# Recognition of a DUF559 protein by a minibinder

The binder covers a mixed surface on the DUF559 domain-containing protein of Corynebacterium hindlerae: the edge of a β-strand, the largely nonpolar face of a helix, and an adjoining loop. This 63-residue minibinder pairs its first strand with that edge and sets side chains from its second strand and its two helices against the surroundings.

Target sequence: MIYVLRERITYWTAKVTGLWLTELRAVQILDAARRYAGVTLQAVRKAARRRLCQRRLKRLMKLSVPNADSPQETTLRLMLKRLLPGWTTQHEVYENGTLVTIVDFAWVHLKVAIYYDGEHHGDQKNIDRDNEILAYLEEQGWHVMRVTKGMLRREQDLMRRVRRKLEKAGAEFGNGN

Starting binder: MSKTIIIDFDLIDEDGEEIEITFIFESSEKVVKMVTYLMKDMKDEPFRDALLELLKKVLEKSQ

All structures and outcomes here are computed, with each effect judged by a predicted interface score and none confirmed by experiment. Each mutant is made from, and compared with, the best design so far, called the template. Mutated positions always belong to the binder.

## 1. Positions 13 and 38

The mutations are D to Q at position 13 and L to Q at position 38. D13 only grazes the target, while L38, in the first helix, rests on target Q28, I29 and A32. The mutant scores far below the template. No reliable binding mode is predicted, plausibly because a polar amide suits this mostly nonpolar patch poorly.

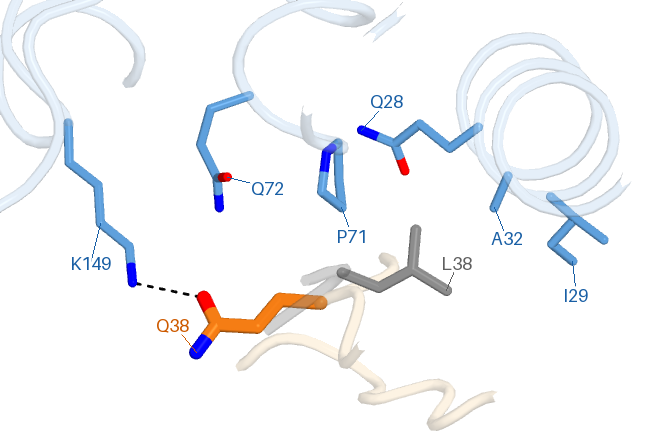
L to Q at position 38 is shown near target Q28, I29 and A32, with the old side chain gray, the new one orange and target residues blue. Dashes in these pictures mark polar contacts in a single prediction; a bond that most other predictions lack is treated as absent in the text.

## 2. Positions 38 and 50

L to T at position 38 alters the same contact, and A to G at position 50 removes a methyl group that brushes target L19. The pair is expected to hurt greatly. Again the binder's placement is uncertain. Threonine has less nonpolar reach than leucine, and both new residues may destabilize their helices.

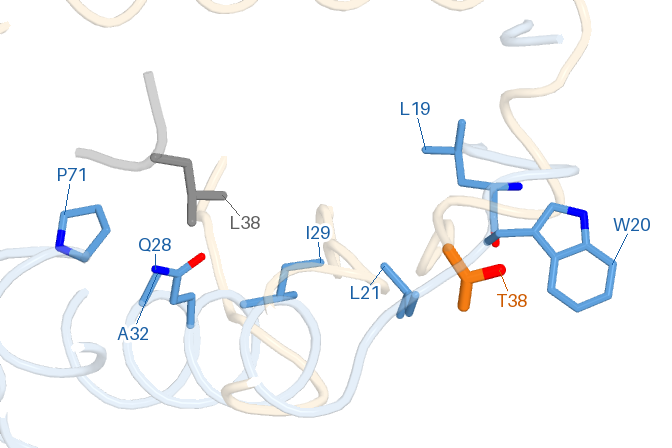
L to T at position 38 is overlaid on the template's pose beside target Q28, I29 and A32.

## 3. Positions 10 and 14

This mutant combines D to A at position 10 with E to K at position 14. D10 forms a salt bridge with target K15 and backbone hydrogen bonds with target V16 and G18; E14 makes only glancing contact. The result is about level with the template, which is retained. The binder shifts, leaving both new residues with little contact. The contacts do not explain why the score holds.

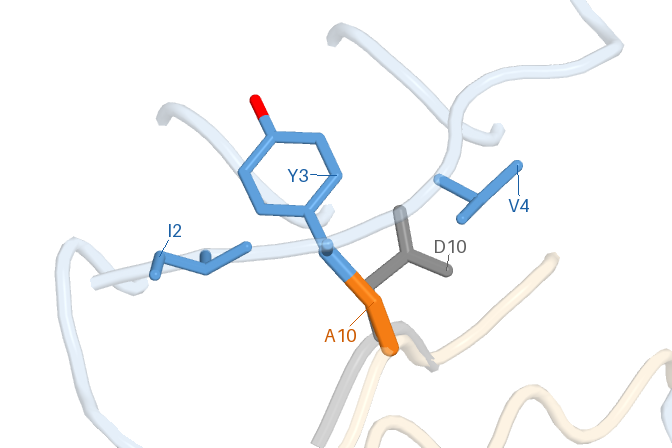
D to A at position 10 appears near target I2, Y3 and V4, with the template overlaid on the new pose.

## 4. Positions 4, 11 and 21

The mutations are T to P at position 4, L to W at position 11 and I to M at position 21. T4 pairs with the backbone of target T10 and W12, L11 touches target L21, and I21 has no stable partner. The mutant scores above the template and replaces it.

W11 spreads across target L19, L21 and A26, M21 reaches target L30, and P4 keeps the bond to target W12. The broad indole and flexible methionine probably cover the nonpolar surface more fully, although no single mutation can be credited.

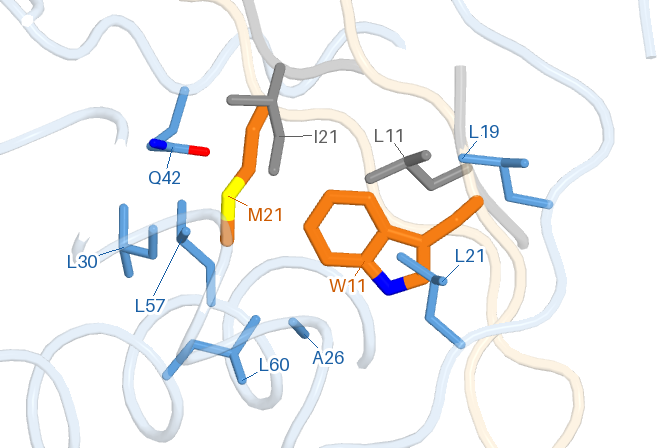
L to W at position 11 and I to M at position 21 are shown with target L19, L21, A26 and L30.

## 5. Positions 16 and 23

G to N at position 16 accompanies F to W at position 23. G16 skims target W20, and F23 lies against target L30 and A33. The mutant is far inferior by the score. In a shifted pose, W23 meets target I29, N16 has no lasting contact, and binder M21 leaves target L30. The larger ring may not fit, or the strand may need glycine's flexibility.

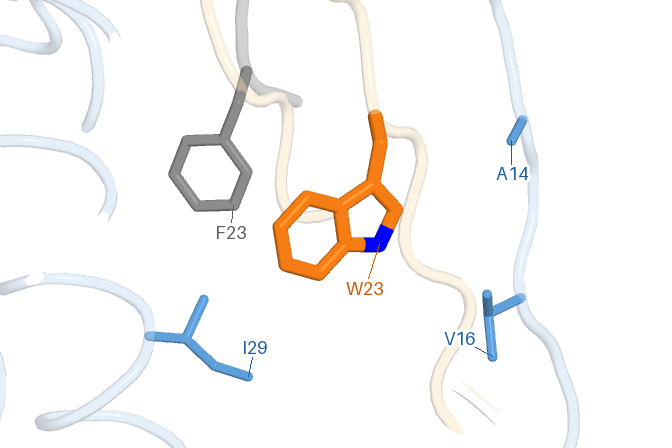
F to W at position 23 appears near target A14, V16 and I29, with the template overlaid on the new pose.

## 6. Positions 23, 41 and 57

F to W at position 23 now comes with D to N at position 41 and K to N at position 57. Besides the F23 contacts, the template has D41 on target R25 and Q72, and K57 on target Y3 and L5. The mutant scores far lower. W23 touches target A33 and V39, and N41 bonds to target Q28, but N57 disengages. Two poor results cast suspicion on W23 without isolating it.

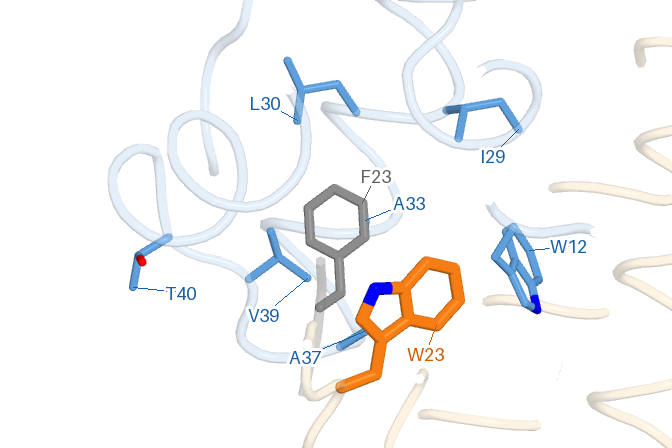
F to W at position 23 is shown among target I29, L30, A33 and V39.

## 7. Positions 6, 14 and 57

The mutations are I to V at position 6, E to R at position 14 and K to E at position 57. I6 pairs with the target strand beside Y11, E14 touches target T22, and K57 lies on target Y3 and L5. The set is expected to hurt. V6 and E57 keep their partners, whereas R14 loses target T22. That loss or the two charge reversals may be responsible.

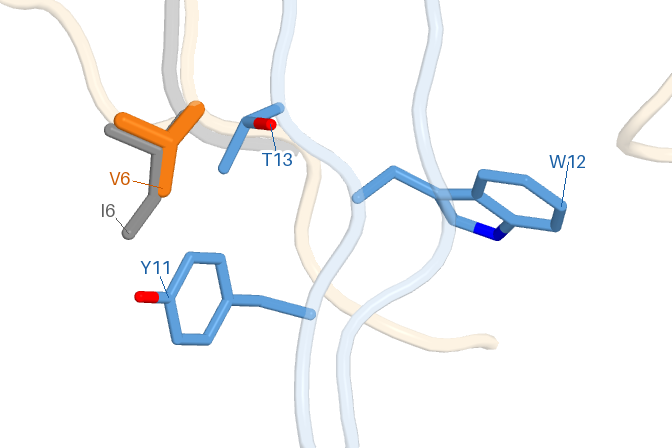
I to V at position 6 is shown beside target Y11, W12 and T13.

## 8. Positions 1 and 50

M to Q at position 1 joins A to F at position 50. Binder M1 has no regular partner, and A50 lightly touches target V16 and L19. The mutant scores far below the template. F50 presses on target V16, the binder moves, and the salt bridge from D10 to target K15 disappears. The bulky ring may wedge the partners out of alignment.

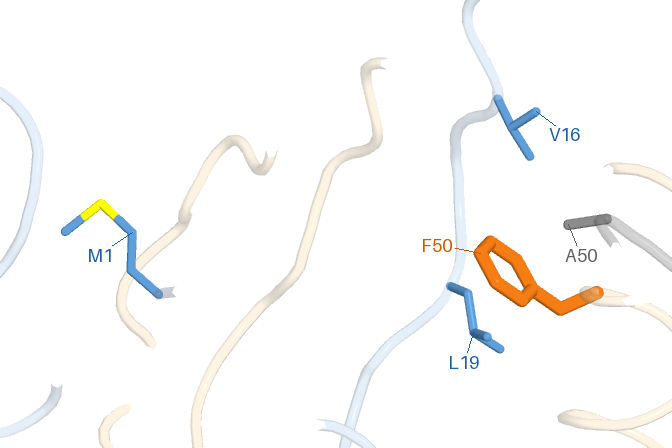
A to F at position 50 is shown with target M1, V16 and L19.

## 9. Positions 33 and 37

This mutant has K to W at position 33 and Y to I at position 37. K33 leans on target Y36. Y37 sits between the target's helix and loop, hydrogen bonding to the backbone of target A68 and S70. The pair is expected to hurt severely. No dependable pose emerges. Isoleucine lacks the ring and hydroxyl that probably secure this site, though W33 may also interfere.

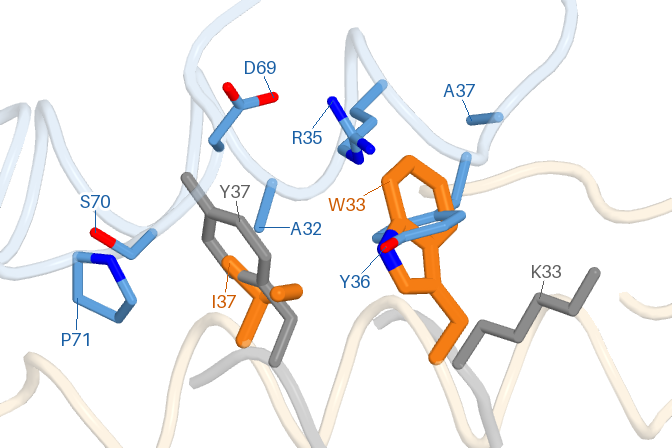
Y to I at position 37 and K to W at position 33 are overlaid on the template's pose near target Y36, S70 and P71.

## 10. Positions 17, 20 and 54

The mutations are E to K at position 17, E to S at position 20 and L to Y at position 54. E17 grazes target L52 and R56, E20 has no stable contact, and L54 engages target Y3. By the score, the mutant is far inferior. K17 meets target R56 and S20 bonds to target R6 and R8, but in a rearranged complex where binder P4 and I5 lose contacts with target W12. The new bonds apparently do not compensate.

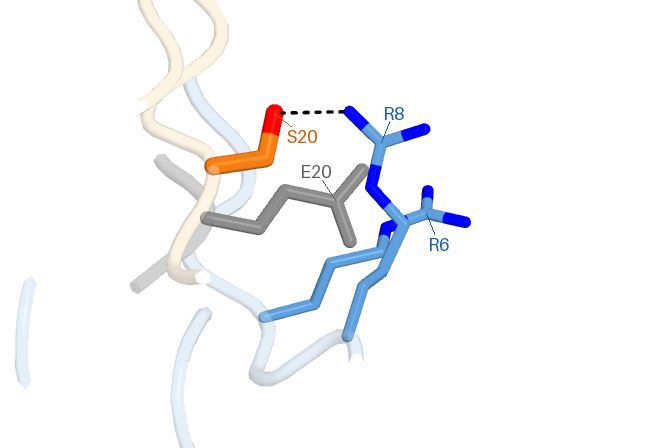
E to S at position 20 appears near target R6 and R8, with the template overlaid on the new pose.

## 11. Positions 19, 24 and 53

I to V at position 19, I to H at position 24 and E to F at position 53 arrive together. I19 touches target R56 and L60, I24 pairs with the backbone of target G38 and V39, and E53 contacts target Y3. The mutant scores far below the template. V19 moves to target L52, while H24 and F53 largely disengage. The shift also takes binder M21 and F25 off target L30 and Y36, a likely part of the cost.

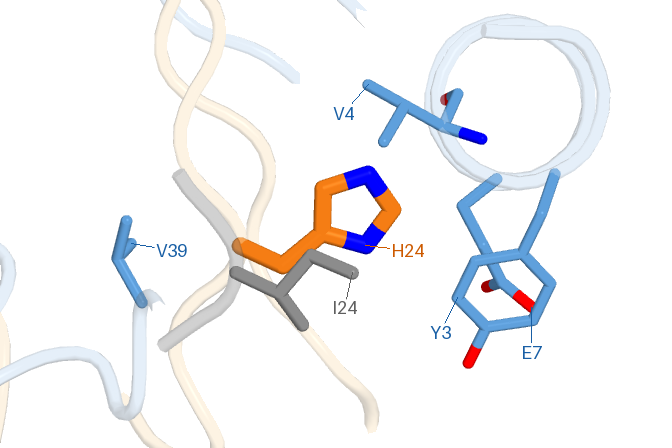
I to H at position 24 is shown with target Y3, V4, E7 and V39.

## 12. Positions 53 and 61

E to Q at position 53 and K to S at position 61 alter residues that rest on target Y3 and W12, respectively. The mutant is inferior by the score. Both contacts fade as the pose changes, although binder D44 gains a salt bridge to target R25. Serine is probably too short to replace lysine's aliphatic stem against the indole.

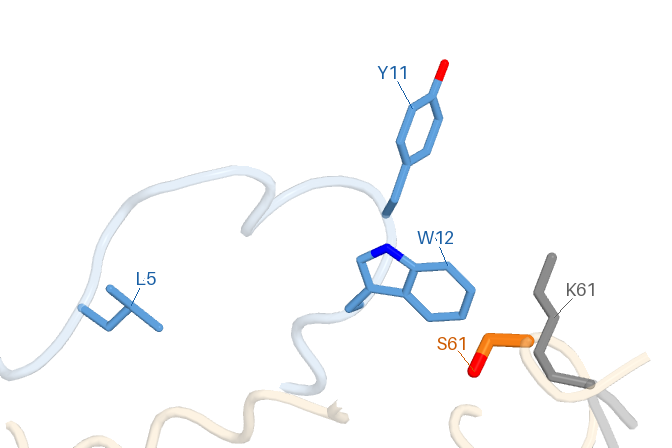
K to S at position 61 is shown near target L5, Y11 and W12.

## 13. Positions 6, 20 and 25

The mutations are I to V at position 6, E to Q at position 20 and F to Y at position 25. I6 pairs with target W12 and A14, E20 is unengaged, and F25 lies on target Y36 and A37. The set is expected to hurt greatly. V6 moves to target T13, Q20 and Y25 make only faint contact, and several strand hydrogen bonds break. The altered pairing probably matters, but its trigger is unclear.

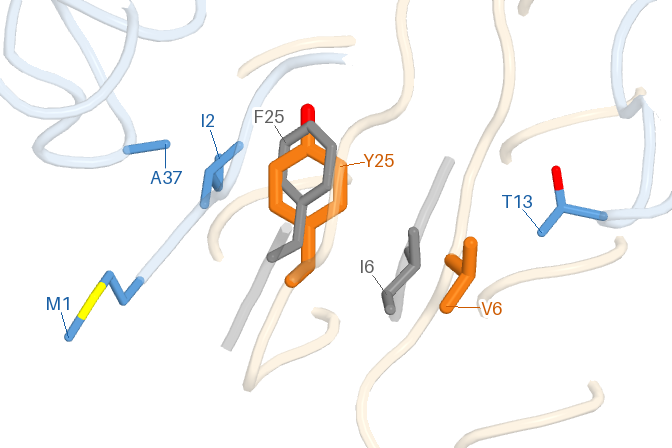
I to V at position 6 and F to Y at position 25 appear near target T13 and A37, with the template overlaid on the new pose.

## 14. Positions 19 and 24

I to M at position 19 is paired with I to N at position 24. I19 contacts target R56 and L60, and I24 bonds to the backbone of target G38 and V39. The mutant is superior by the score and becomes the template.

M19 lies along target C53, R56 and L57, and binder E14 and E17 gain contacts with target E23 and R56. An unbranched chain may follow this helix better. N24 gives up the backbone bonds, as H24 does in mutant 11, so they appear dispensable.

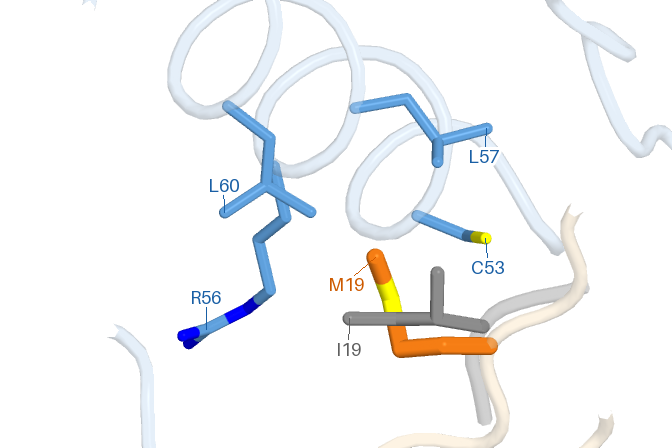
I to M at position 19 is shown with target C53, R56, L57 and L60.

## 15. Positions 13 and 34

This mutant carries D to N at position 13 and M to E at position 34. D13 now forms a salt bridge with target R56, and M34 covers target A32 and Y36. It scores far below the template. The prediction settles on no trustworthy pose. Removing an ion pair and placing a charge on a nonpolar patch are both plausible causes.

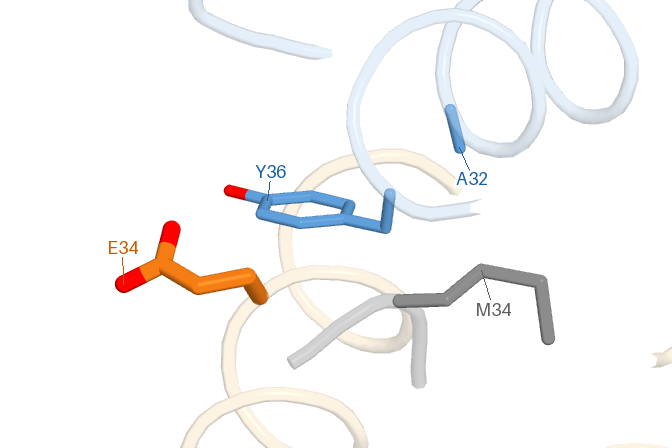
M to E at position 34 is overlaid on the template's pose beside target A32 and Y36.

## 16. Positions 19, 37 and 46

The mutations are M to I at position 19, Y to H at position 37 and P to E at position 46. M19 touches target C53, R56 and L57, Y37 bridges the target's helix and loop, and P46 skims target M1 and L19. The mutant scores below the template. I19 retains only target R56, and E46 makes little contact. H37 keeps much of the packing but loses the bonds to target A68 and S70, suggesting that a smaller ring only partly replaces tyrosine.

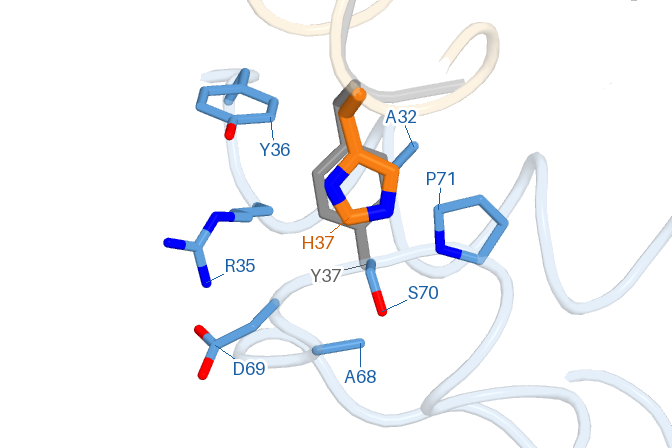
Y to H at position 37 is shown among target Y36, A68, S70 and P71.

## 17. Positions 13, 43 and 61

D to P at position 13 comes with K to F at position 43 and K to H at position 61. D13 pairs with target R56, K43 has no fixed partner, and K61 touches target L5 and W12. The mutant is far inferior by the score. In a displaced pose, F43 finds target K149 and R153, H61 meets target L5 and E7, and P13 disengages. Proline removes the charge and may also distort the strand.

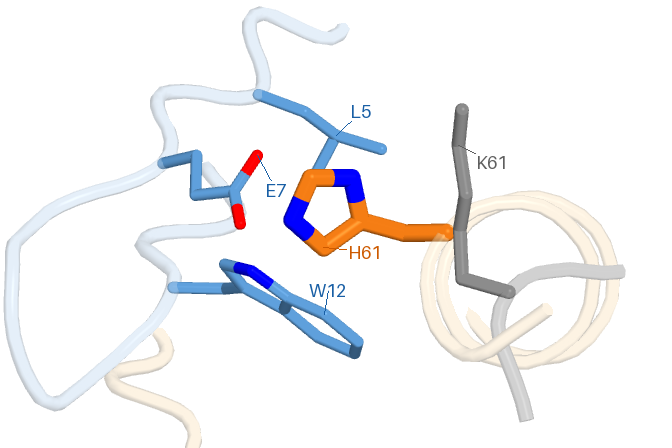
K to H at position 61 is shown near target L5, E7 and W12.

## 18. Positions 13, 50 and 58

The mutations are D to L at position 13, A to N at position 50 and V to A at position 58. D13 bridges to target R56, A50 touches target M1, and V58 brushes target L5. The combination is expected to hurt greatly. L13 still contacts target R56 but cannot pair with its charge, N50 meets nonpolar target V16, and A58 grazes target W12. The chemical mismatches at 13 and 50 could each contribute.

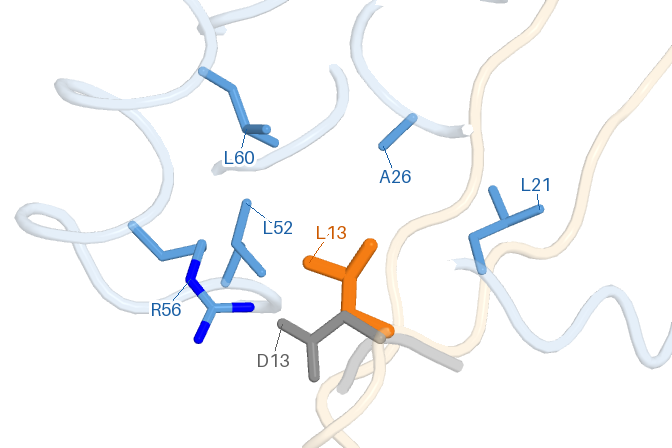
D to L at position 13 is shown with target L52, R56 and L60.

## The resulting design

Mutant 14 is the best overall and scores far above the start, with a confidently predicted interface. It carries P4, W11 and M21 from mutant 4, together with M19 and N24.

Final binder: MSKPIIIDFDWIDEDGEEMEMTFNFESSEKVVKMVTYLMKDMKDEPFRDALLELLKKVLEKSQ

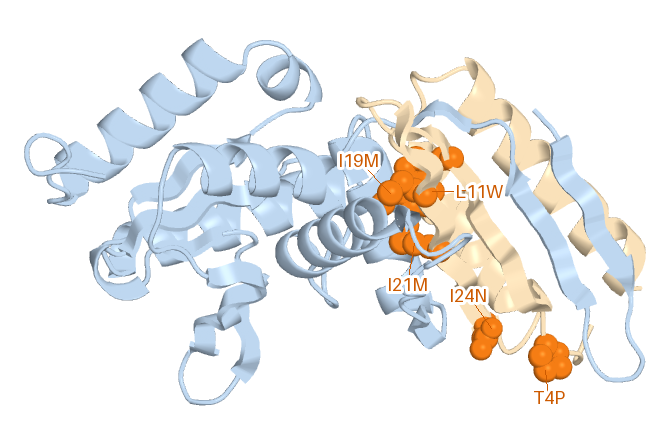
The final complex shows the target in pale blue and the binder in pale orange, with side chains that differ from the start as orange spheres.

## What this target wants

Because every mutant combines mutations, preferences at single positions remain inferences. The predictions favor a binder strand, spanning positions 4 to 12, paired with the target backbone between W12 and L21. Beside it they favor broad nonpolar coverage: tryptophan at 11 over target L19, L21 and A26, methionine at 19 along target C53 and L57, and methionine at 21 on target L30.

The target helix from Q28 to Y36 is best matched by hydrophobic binder residues, namely F23, F25, M34 and L38. Tyrosine at 37 adds both a ring and hydrogen bonds to the neighbouring target loop. At the rim, the predictions favor aspartate at 13 opposite target R56, and long side chains at 53, 57 and 61 over target Y3, L5 and W12.

They disfavor designs with polar residues at 34 or 38, larger rings at 23 or 25, replacements for alanine at 50, or no negative charge at 13. New contacts gained while the binder slides out of its pose bring no predicted benefit overall.